Interviewer: How does a nanobody grip a surface where greasy helical patches sit among charged side chains and exposed backbone? That is the problem posed by this site on a bacterial 4a-hydroxytetrahydrobiopterin dehydratase.

The target sequence is: MSWIEKDGALEREFKFRDFSEAWAFMSRVALLAEAQDHHPEWSNVYNCVSIRLTTHDAGGLTDKDRKLAEAIDAL

The starting nanobody is: QVQLVESGGGLVQPGGSLRLSCVASGFDTFTFSLLMIGWFRQAPGKEREGLSRIDGLDPSITSYSDSVKGRFTISRDNAKNTVYLQMNSLKPEDTAVYYCARIRGFGLDPDDDPLWGQGTQVTVSS

Structure prediction before any mutation:
Amino acid sequence: MSWIEKDGALEREFKFRDFSEAWAFMSRVALLAEAQDHHPEWSNVYNCVSIRLTTHDAGGLTDKDRKLAEAIDAL
Amino acid sequence: QVQLVESGGGLVQPGGSLRLSCVASGFDTFTFSLLMIGWFRQAPGKEREGLSRIDGLDPSITSYSDSVKGRFTISRDNAKNTVYLQMNSLKPEDTAVYYCARIRGFGLDPDDDPLWGQGTQVTVSS
Repeated sequence: MSWIEKDGALEREFKFRDFSEAWAFMSRVALLAEAQDHHPEWSNVYNCVSIRLTTHDAGGLTDKDRKLAEAIDAL
Repeated sequence: QVQLVESGGGLVQPGGSLRLSCVASGFDTFTFSLLMIGWFRQAPGKEREGLSRIDGLDPSITSYSDSVKGRFTISRDNAKNTVYLQMNSLKPEDTAVYYCARIRGFGLDPDDDPLWGQGTQVTVSS
């Protein structure tokens, strides 16, 4: 459950039982990101989803990153 | 701060019915509509067991353990941030503390990081 603050970003990895669970999670994250108009940098390998949140035009972290991180944690 | 709160437990005779509610607070309705919610129970001296789960995006997608299939029905009302468990044909073996949880997996086993409610006692006895 902990996001790590690193190099002006929040980073967290999520692991699931298989790809179907990882994809279902990613699909819900995509809906949250679109609703907040703030989108992650992210990747997926099989059952692992890596998410990095930062605000590019601010050059680091903002409340948008923290708000999206909280919503992702709630999923 | 987010939390889940169960209610509706109590004492009931064998063959009776109860309806449990799980109210989610601290979630906006949109986020609640994305959640997968499960019902679990723990009898004295036993491990917590998964009973049912309901998908958020498509609430018609439900699962039940063999021990409750046909007797228990999970449902949700996203406008009220609430998930329900209708329990019919109750047996003494159903006596337990019942918990709802936000889960991330499709199975009836808890994942690494569930958000648990506090629990509500159900007692089935003459």

Designer: Every structure and outcome here comes from computation, not from measurement. Numbering is sequential along each chain, not by an antibody scheme. Initially, the binder's CDR1 loop covers target L31, L32 and L75, CDR2 meets target R28, and CDR3 reaches target R12, S20 to A24, and D73 to L75. Each variant is compared with its parent sequence, the best design so far.

Interviewer: Might the binder variant with L35A and I37M be expected to bind more poorly?

Designer: No; it should bind better. In CDR1, L35 rests against target L75, whereas alanine only grazes target A74 and L75. Position 37 makes no lasting contact either way. Binder R102 now meets target A74, and binder R104 meets target F14 and F25. The smaller residue may let CDR3 settle closer, though neither mutation is isolated. Both enter the parent sequence.

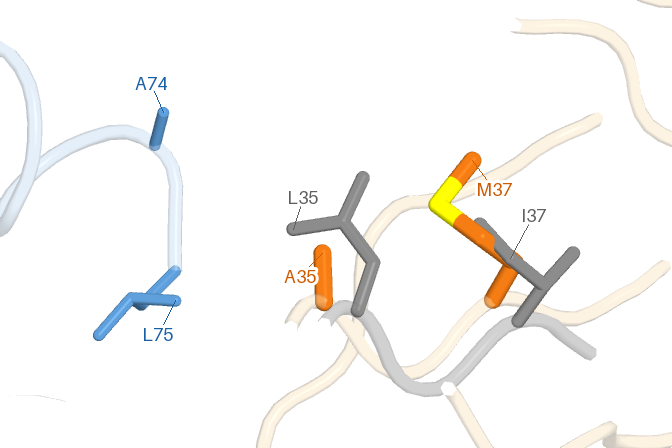
L35A and I37M beside target A74 and L75, with old side chains gray, new ones orange and target residues blue. Here and below, any dashes link polar atoms that lie close in one sampled model; the discussion ignores those that don't recur across predictions.

Interviewer: Is F106L deleterious to binding?

Designer: Yes, it is predicted to be. In CDR3, F106 lies against target S20, E21 and A24, with a backbone hydrogen bond to E21. Leucine keeps all but the A24 contact, suggesting that the broad ring covers this helix better.

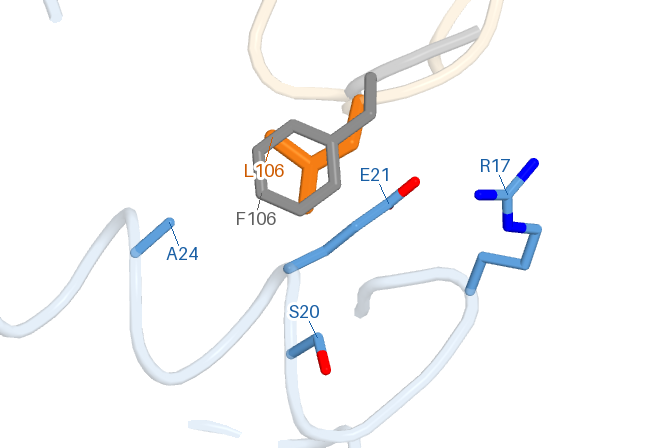
F106L beside target R17, S20, E21 and A24.

Interviewer: Assume A35S and F106L are introduced together. Is binding predicted to drop?

Designer: Yes, it is predicted to drop. Leucine again loses target A24, while serine, like alanine, only skims target A74 and L75. Binder T31 gains contact with target A74, and binder M36 with target R28, but these apparently do not compensate.

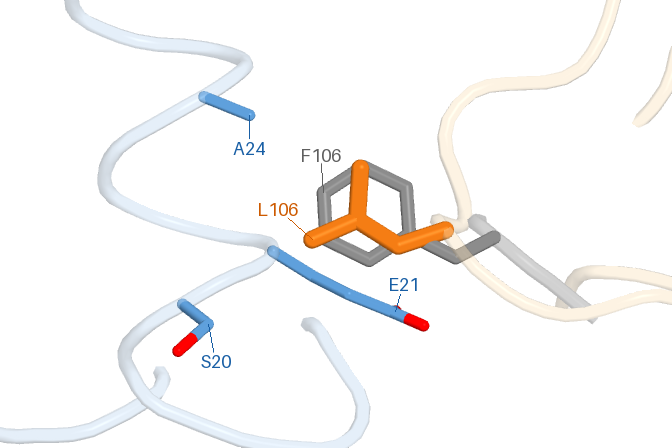
F106L beside target S20, E21 and A24.

Interviewer: Quick sanity check on R102D with G105S: gain, loss, or wash?

Designer: A large predicted loss. In CDR3, R102 hydrogen-bonds to the backbone of target D73, A74 and L75, while G105 hardly meets target E21. The variant cannot be placed reliably. Aspartate cannot donate hydrogen bonds to backbone oxygens as arginine does, a plausible cause, though losing glycine's flexibility could also matter.

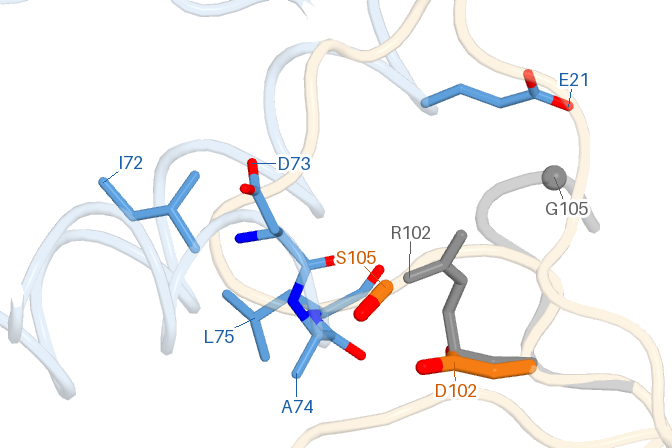
R102D and G105S laid onto the parent's pose, near target E21 and I72 to L75.

Interviewer: Might R104D with G105M be expected to weaken binding?

Designer: Yes, much poorer binding is expected, with no dependable pose. The parent's R104 lies against target F14, F16, F25 and L75 and hydrogen-bonds to the backbone of D73 and L75. Aspartate might relieve repulsion from nearby target R12, but lacks arginine's reach and donor groups. Methionine replacing glycine may share the blame.

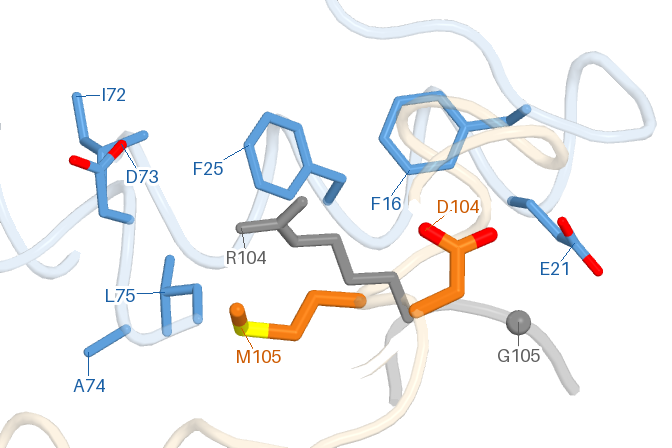
R104D and G105M laid onto the parent's pose, near target F16, E21, F25 and I72 to L75.

Interviewer: Is F30G with L34F deleterious?

Designer: Yes, severely so in the prediction, and no convincing complex emerges. Both CDR1 residues normally cover target L31 and L32, and binder L34 also forms a backbone hydrogen bond to target R28. Glycine removes hydrophobic cover, while phenylalanine may crowd the space that leucine fills. Either could be responsible.

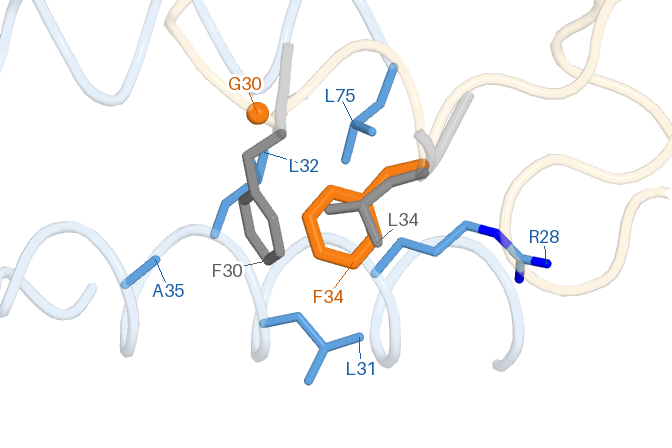
F30G and L34F laid onto the parent's pose, near target R28, L31, L32, A35 and L75.

Interviewer: Assume A35V and L57F go in. Is binding predicted to drop?

Designer: Yes, sharply, and the modelled placement becomes uncertain. Binder A35 sits at the edge of target A74 and L75, and L57 in CDR2 leans on target R28 and L31. Both mutations add bulk, so crowding at either site is possible.

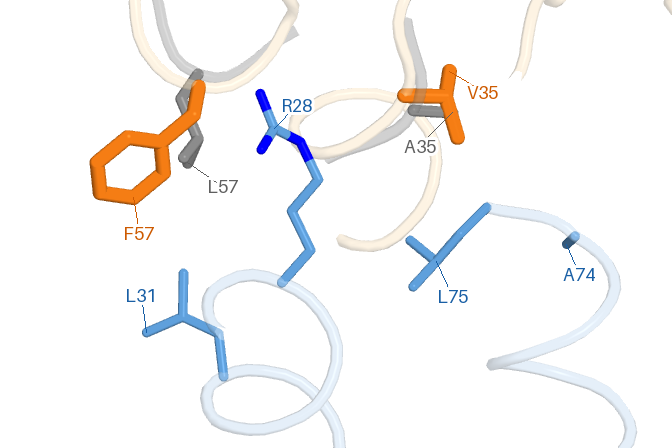
A35V and L57F near target R28, L31, A74 and L75.

Interviewer: M36D with L115Y: gain, loss, or wash?

Designer: A heavy predicted loss, without a trustworthy pose. M36 in CDR1 only brushes target R28, and L115 in CDR3 has no persistent target contact, so the contacts do not explain this result.

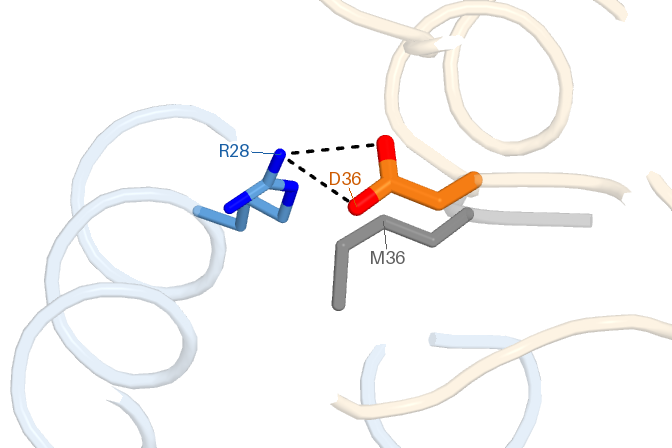
M36D beside target R28.

Interviewer: Might the variant with D55Y and F106M bind more poorly?

Designer: Yes, far poorer binding is expected, and its position on the target is unresolved. Tyrosine removes the charge that lets D55 in CDR2 form a salt bridge with target R28. Methionine removes the ring covering target S20, E21 and A24. Their effects cannot be separated.

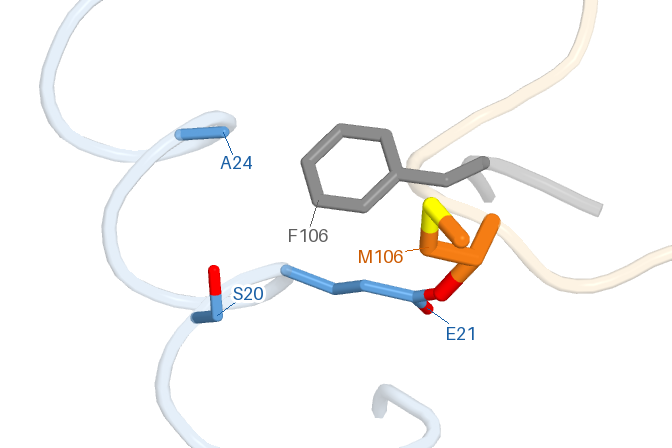
F106M beside target S20, E21 and A24.

Interviewer: Is L57Q with D109E deleterious to binding?

Designer: No; it is predicted to be advantageous. Glutamine gives up leucine's packing against target R28 and L31, retaining only a light touch on L31, while binder M36 gains contact with target R28. Position 109 in CDR3 has no steady partner before or after. A polar residue may suit position 57, but the contacts do not clearly explain the gain. Both mutations join the parent sequence.

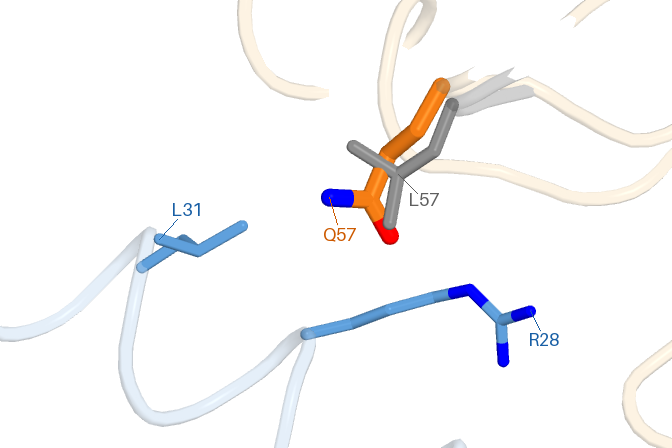
L57Q beside target R28 and L31.

Interviewer: Assume L34S is introduced. Is binding predicted to drop?

Designer: Yes, it is predicted to drop steeply, leaving no reliable pose. Binder L34 nestles among target L31, L32 and L75. Serine could in principle keep the backbone hydrogen bond to target R28, so the likely cause is the loss of leucine's hydrophobic side chain.

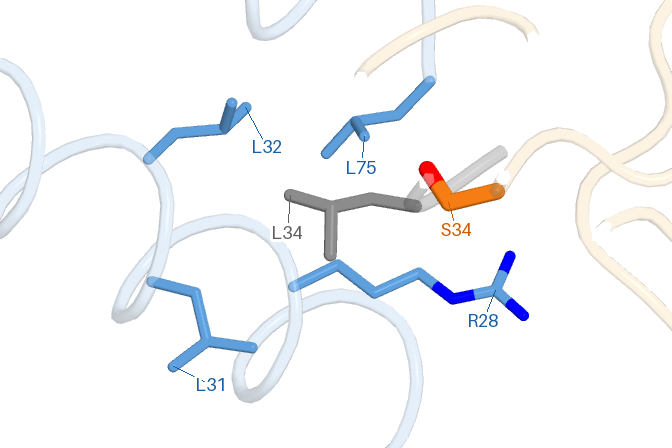
L34S beside target R28, L31, L32 and L75.

Interviewer: Quick check on R104Y with D113L: gain, loss, or wash?

Designer: A large computed loss, with the complex poorly defined. Tyrosine might suit target F14, F16 and F25, but is unlikely to reproduce arginine's hydrogen bonds to the target backbone. Leucine also removes the charge behind the salt bridge from D113 in CDR3 to target R12. Both may contribute.

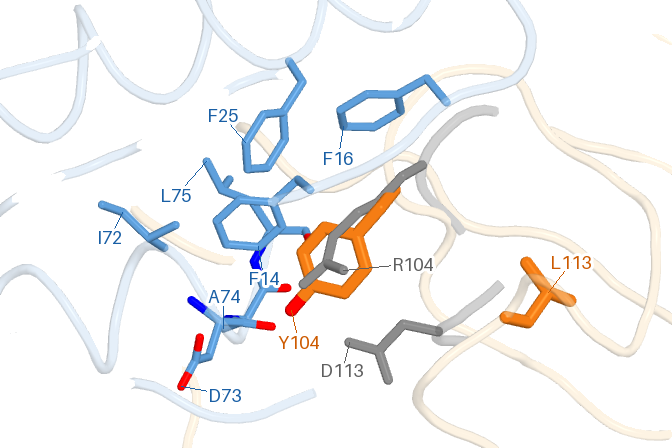
R104Y and D113L laid onto the parent's pose, near target F14, F16, F25 and I72 to L75.

Interviewer: Might the T31Q variant be expected to bind more poorly?

Designer: Yes, poorer binding is expected. T31 in CDR1 touches target A71 and A74, and glutamine keeps only A71. Compact, branched threonine seems to fit these small alanines better than a long polar side chain.

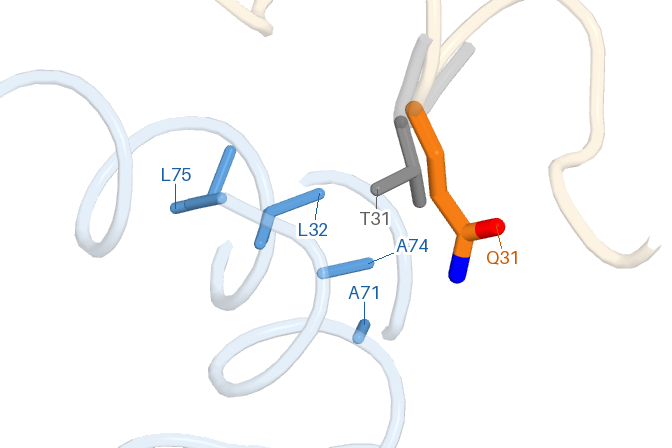
T31Q beside target L32, A71, A74 and L75.

Interviewer: Is M36N deleterious?

Designer: No; it is advantageous in the prediction. Methionine rests against target R28, which asparagine scarcely reaches. Binder R104 gains a hydrogen bond to the backbone of target I72. However, binder L34 loses target L75, binder D55 loses its salt bridge to target R28, and binder R102 loses its hydrogen bond to target A74. The interface seems to resettle, though this exchange does not obviously explain the improvement. M36N enters the parent sequence.

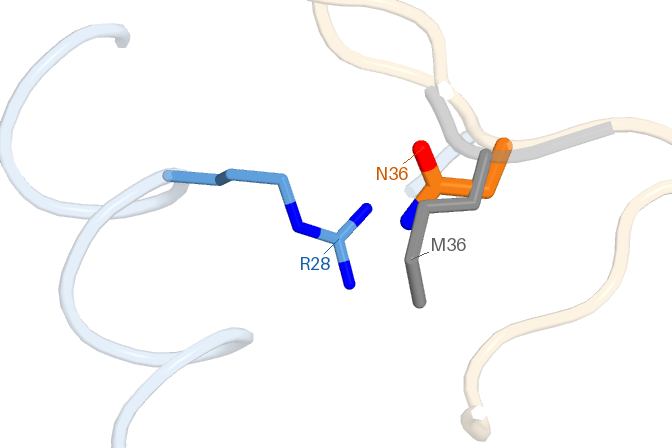
M36N beside target R28.

Interviewer: Assume T31V and R102Y are introduced. Is binding predicted to drop?

Designer: Yes, a large drop is predicted, with no credible placement. Binder T31 now meets target L32 and A71; valine keeps its shape but lacks its hydroxyl. Binder R102 hydrogen-bonds to the backbone of target D73 and lies along A74 and L75, which a rigid tyrosine may struggle to copy. That is the more drastic mutation, but it is not isolated.

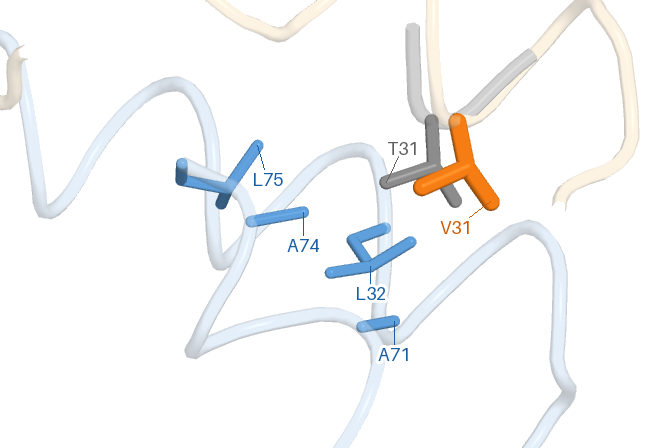
T31V beside target L32, A71, A74 and L75.

Interviewer: R104I with D112S: gain, loss, or wash?

Designer: A major predicted loss, and the pose is uncertain. Isoleucine's side chain cannot replace arginine's hydrogen bonds to the backbone of target I72, D73 and L75. D112 in CDR3 only grazes target K15, so R104I is the likelier cause, though D112S could affect the loop.

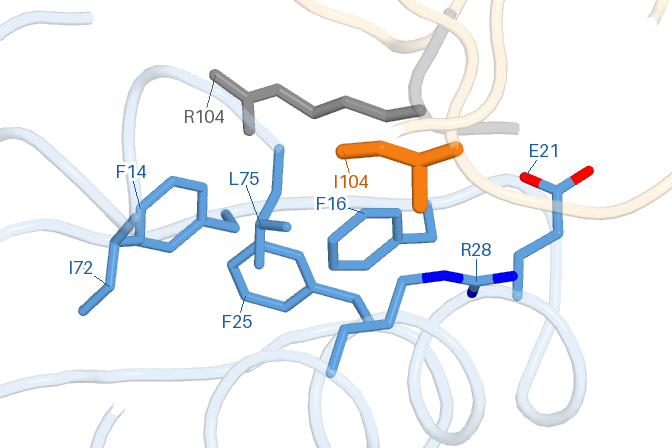
R104I among target F14, F16, F25, I72 and L75.

Interviewer: Might N36D be expected to weaken binding?

Designer: Yes, much weaker binding is expected, with no settled pose. Binder N36 makes only glancing contact with target R28, and an acid might seem a natural partner for that arginine. Since aspartate is nearly asparagine's size, the cost may come from burying a charge or losing a hydrogen-bond donor. That also fits the earlier variant containing M36D.

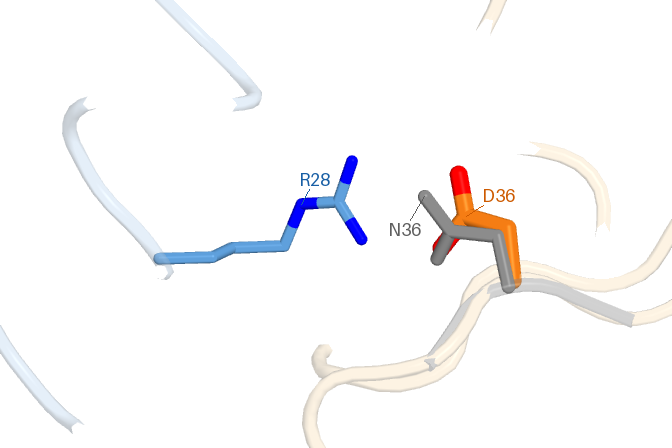
N36D laid onto the parent's pose, near target R28.

Interviewer: Is T31W deleterious to binding?

Designer: Yes, it is predicted to be strongly deleterious, and no reliable arrangement emerges. Threonine tucks against target L32 and A71, where tryptophan is probably too large. As with glutamine, the result suggests limited room.

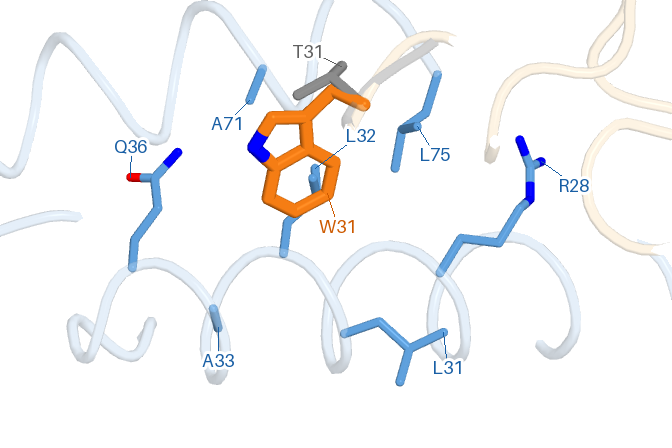
T31W laid onto the parent's pose, near target residues including L32, A71 and L75.

Interviewer: Assume A35S and F106L are introduced into the current parent sequence. Is binding predicted to drop?

Designer: Yes, it is predicted to drop a long way. Serine gains a hydrogen bond to the backbone of target A74, but leucine loses target S20 and A24, holding only E21. The pair costs more here than in the earlier parent, perhaps because more of the helix is left uncovered.

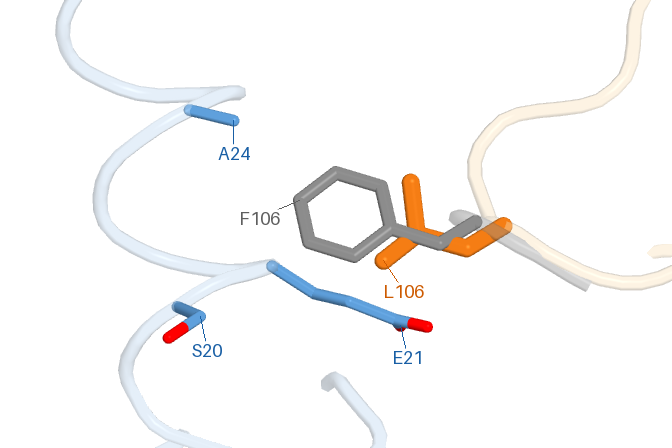
F106L beside target S20, E21 and A24.

Interviewer: Which design comes out best overall?

Designer: The one carrying L35A, M36N, I37M, L57Q and D109E. It is predicted to bind far better than the start, and its interface is modelled with confidence.

Its sequence is: QVQLVESGGGLVQPGGSLRLSCVASGFDTFTFSLANMGWFRQAPGKEREGLSRIDGQDPSITSYSDSVKGRFTISRDNAKNTVYLQMNSLKPEDTAVYYCARIRGFGLEPDDDPLWGQGTQVTVSS

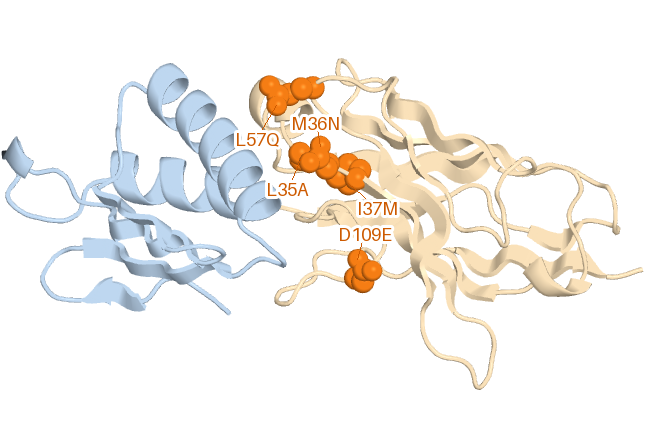
The whole final complex, with the target pale blue, the binder pale orange and side chains that differ from the start as orange spheres.

Interviewer: So what does this target want from a binder?

Designer: The predictions favor hydrophobic cover from binder F30 and L34 over target L31 and L32, compact T31 beside target A71, and aromatic F106 across target S20, E21 and A24. They also favor keeping binder R102 and R104, which combine packing with hydrogen bonds to the backbone at the target's end, and binder D113 opposite target R12. Single mutations support the preferences at 31, 34 and 106; the others rest on paired mutations and contacts. Binder F27 also meets target A74 but is untested.

The predicted gains come from positions with little direct contact in the final complex: neutral, polar N36, small A35 together with M37, and polar Q57 together with E109. The things to avoid in the binder are bulk at 31, a small polar residue at 34, aspartate at 36, losing the ring at 106, and replacing either interface arginine.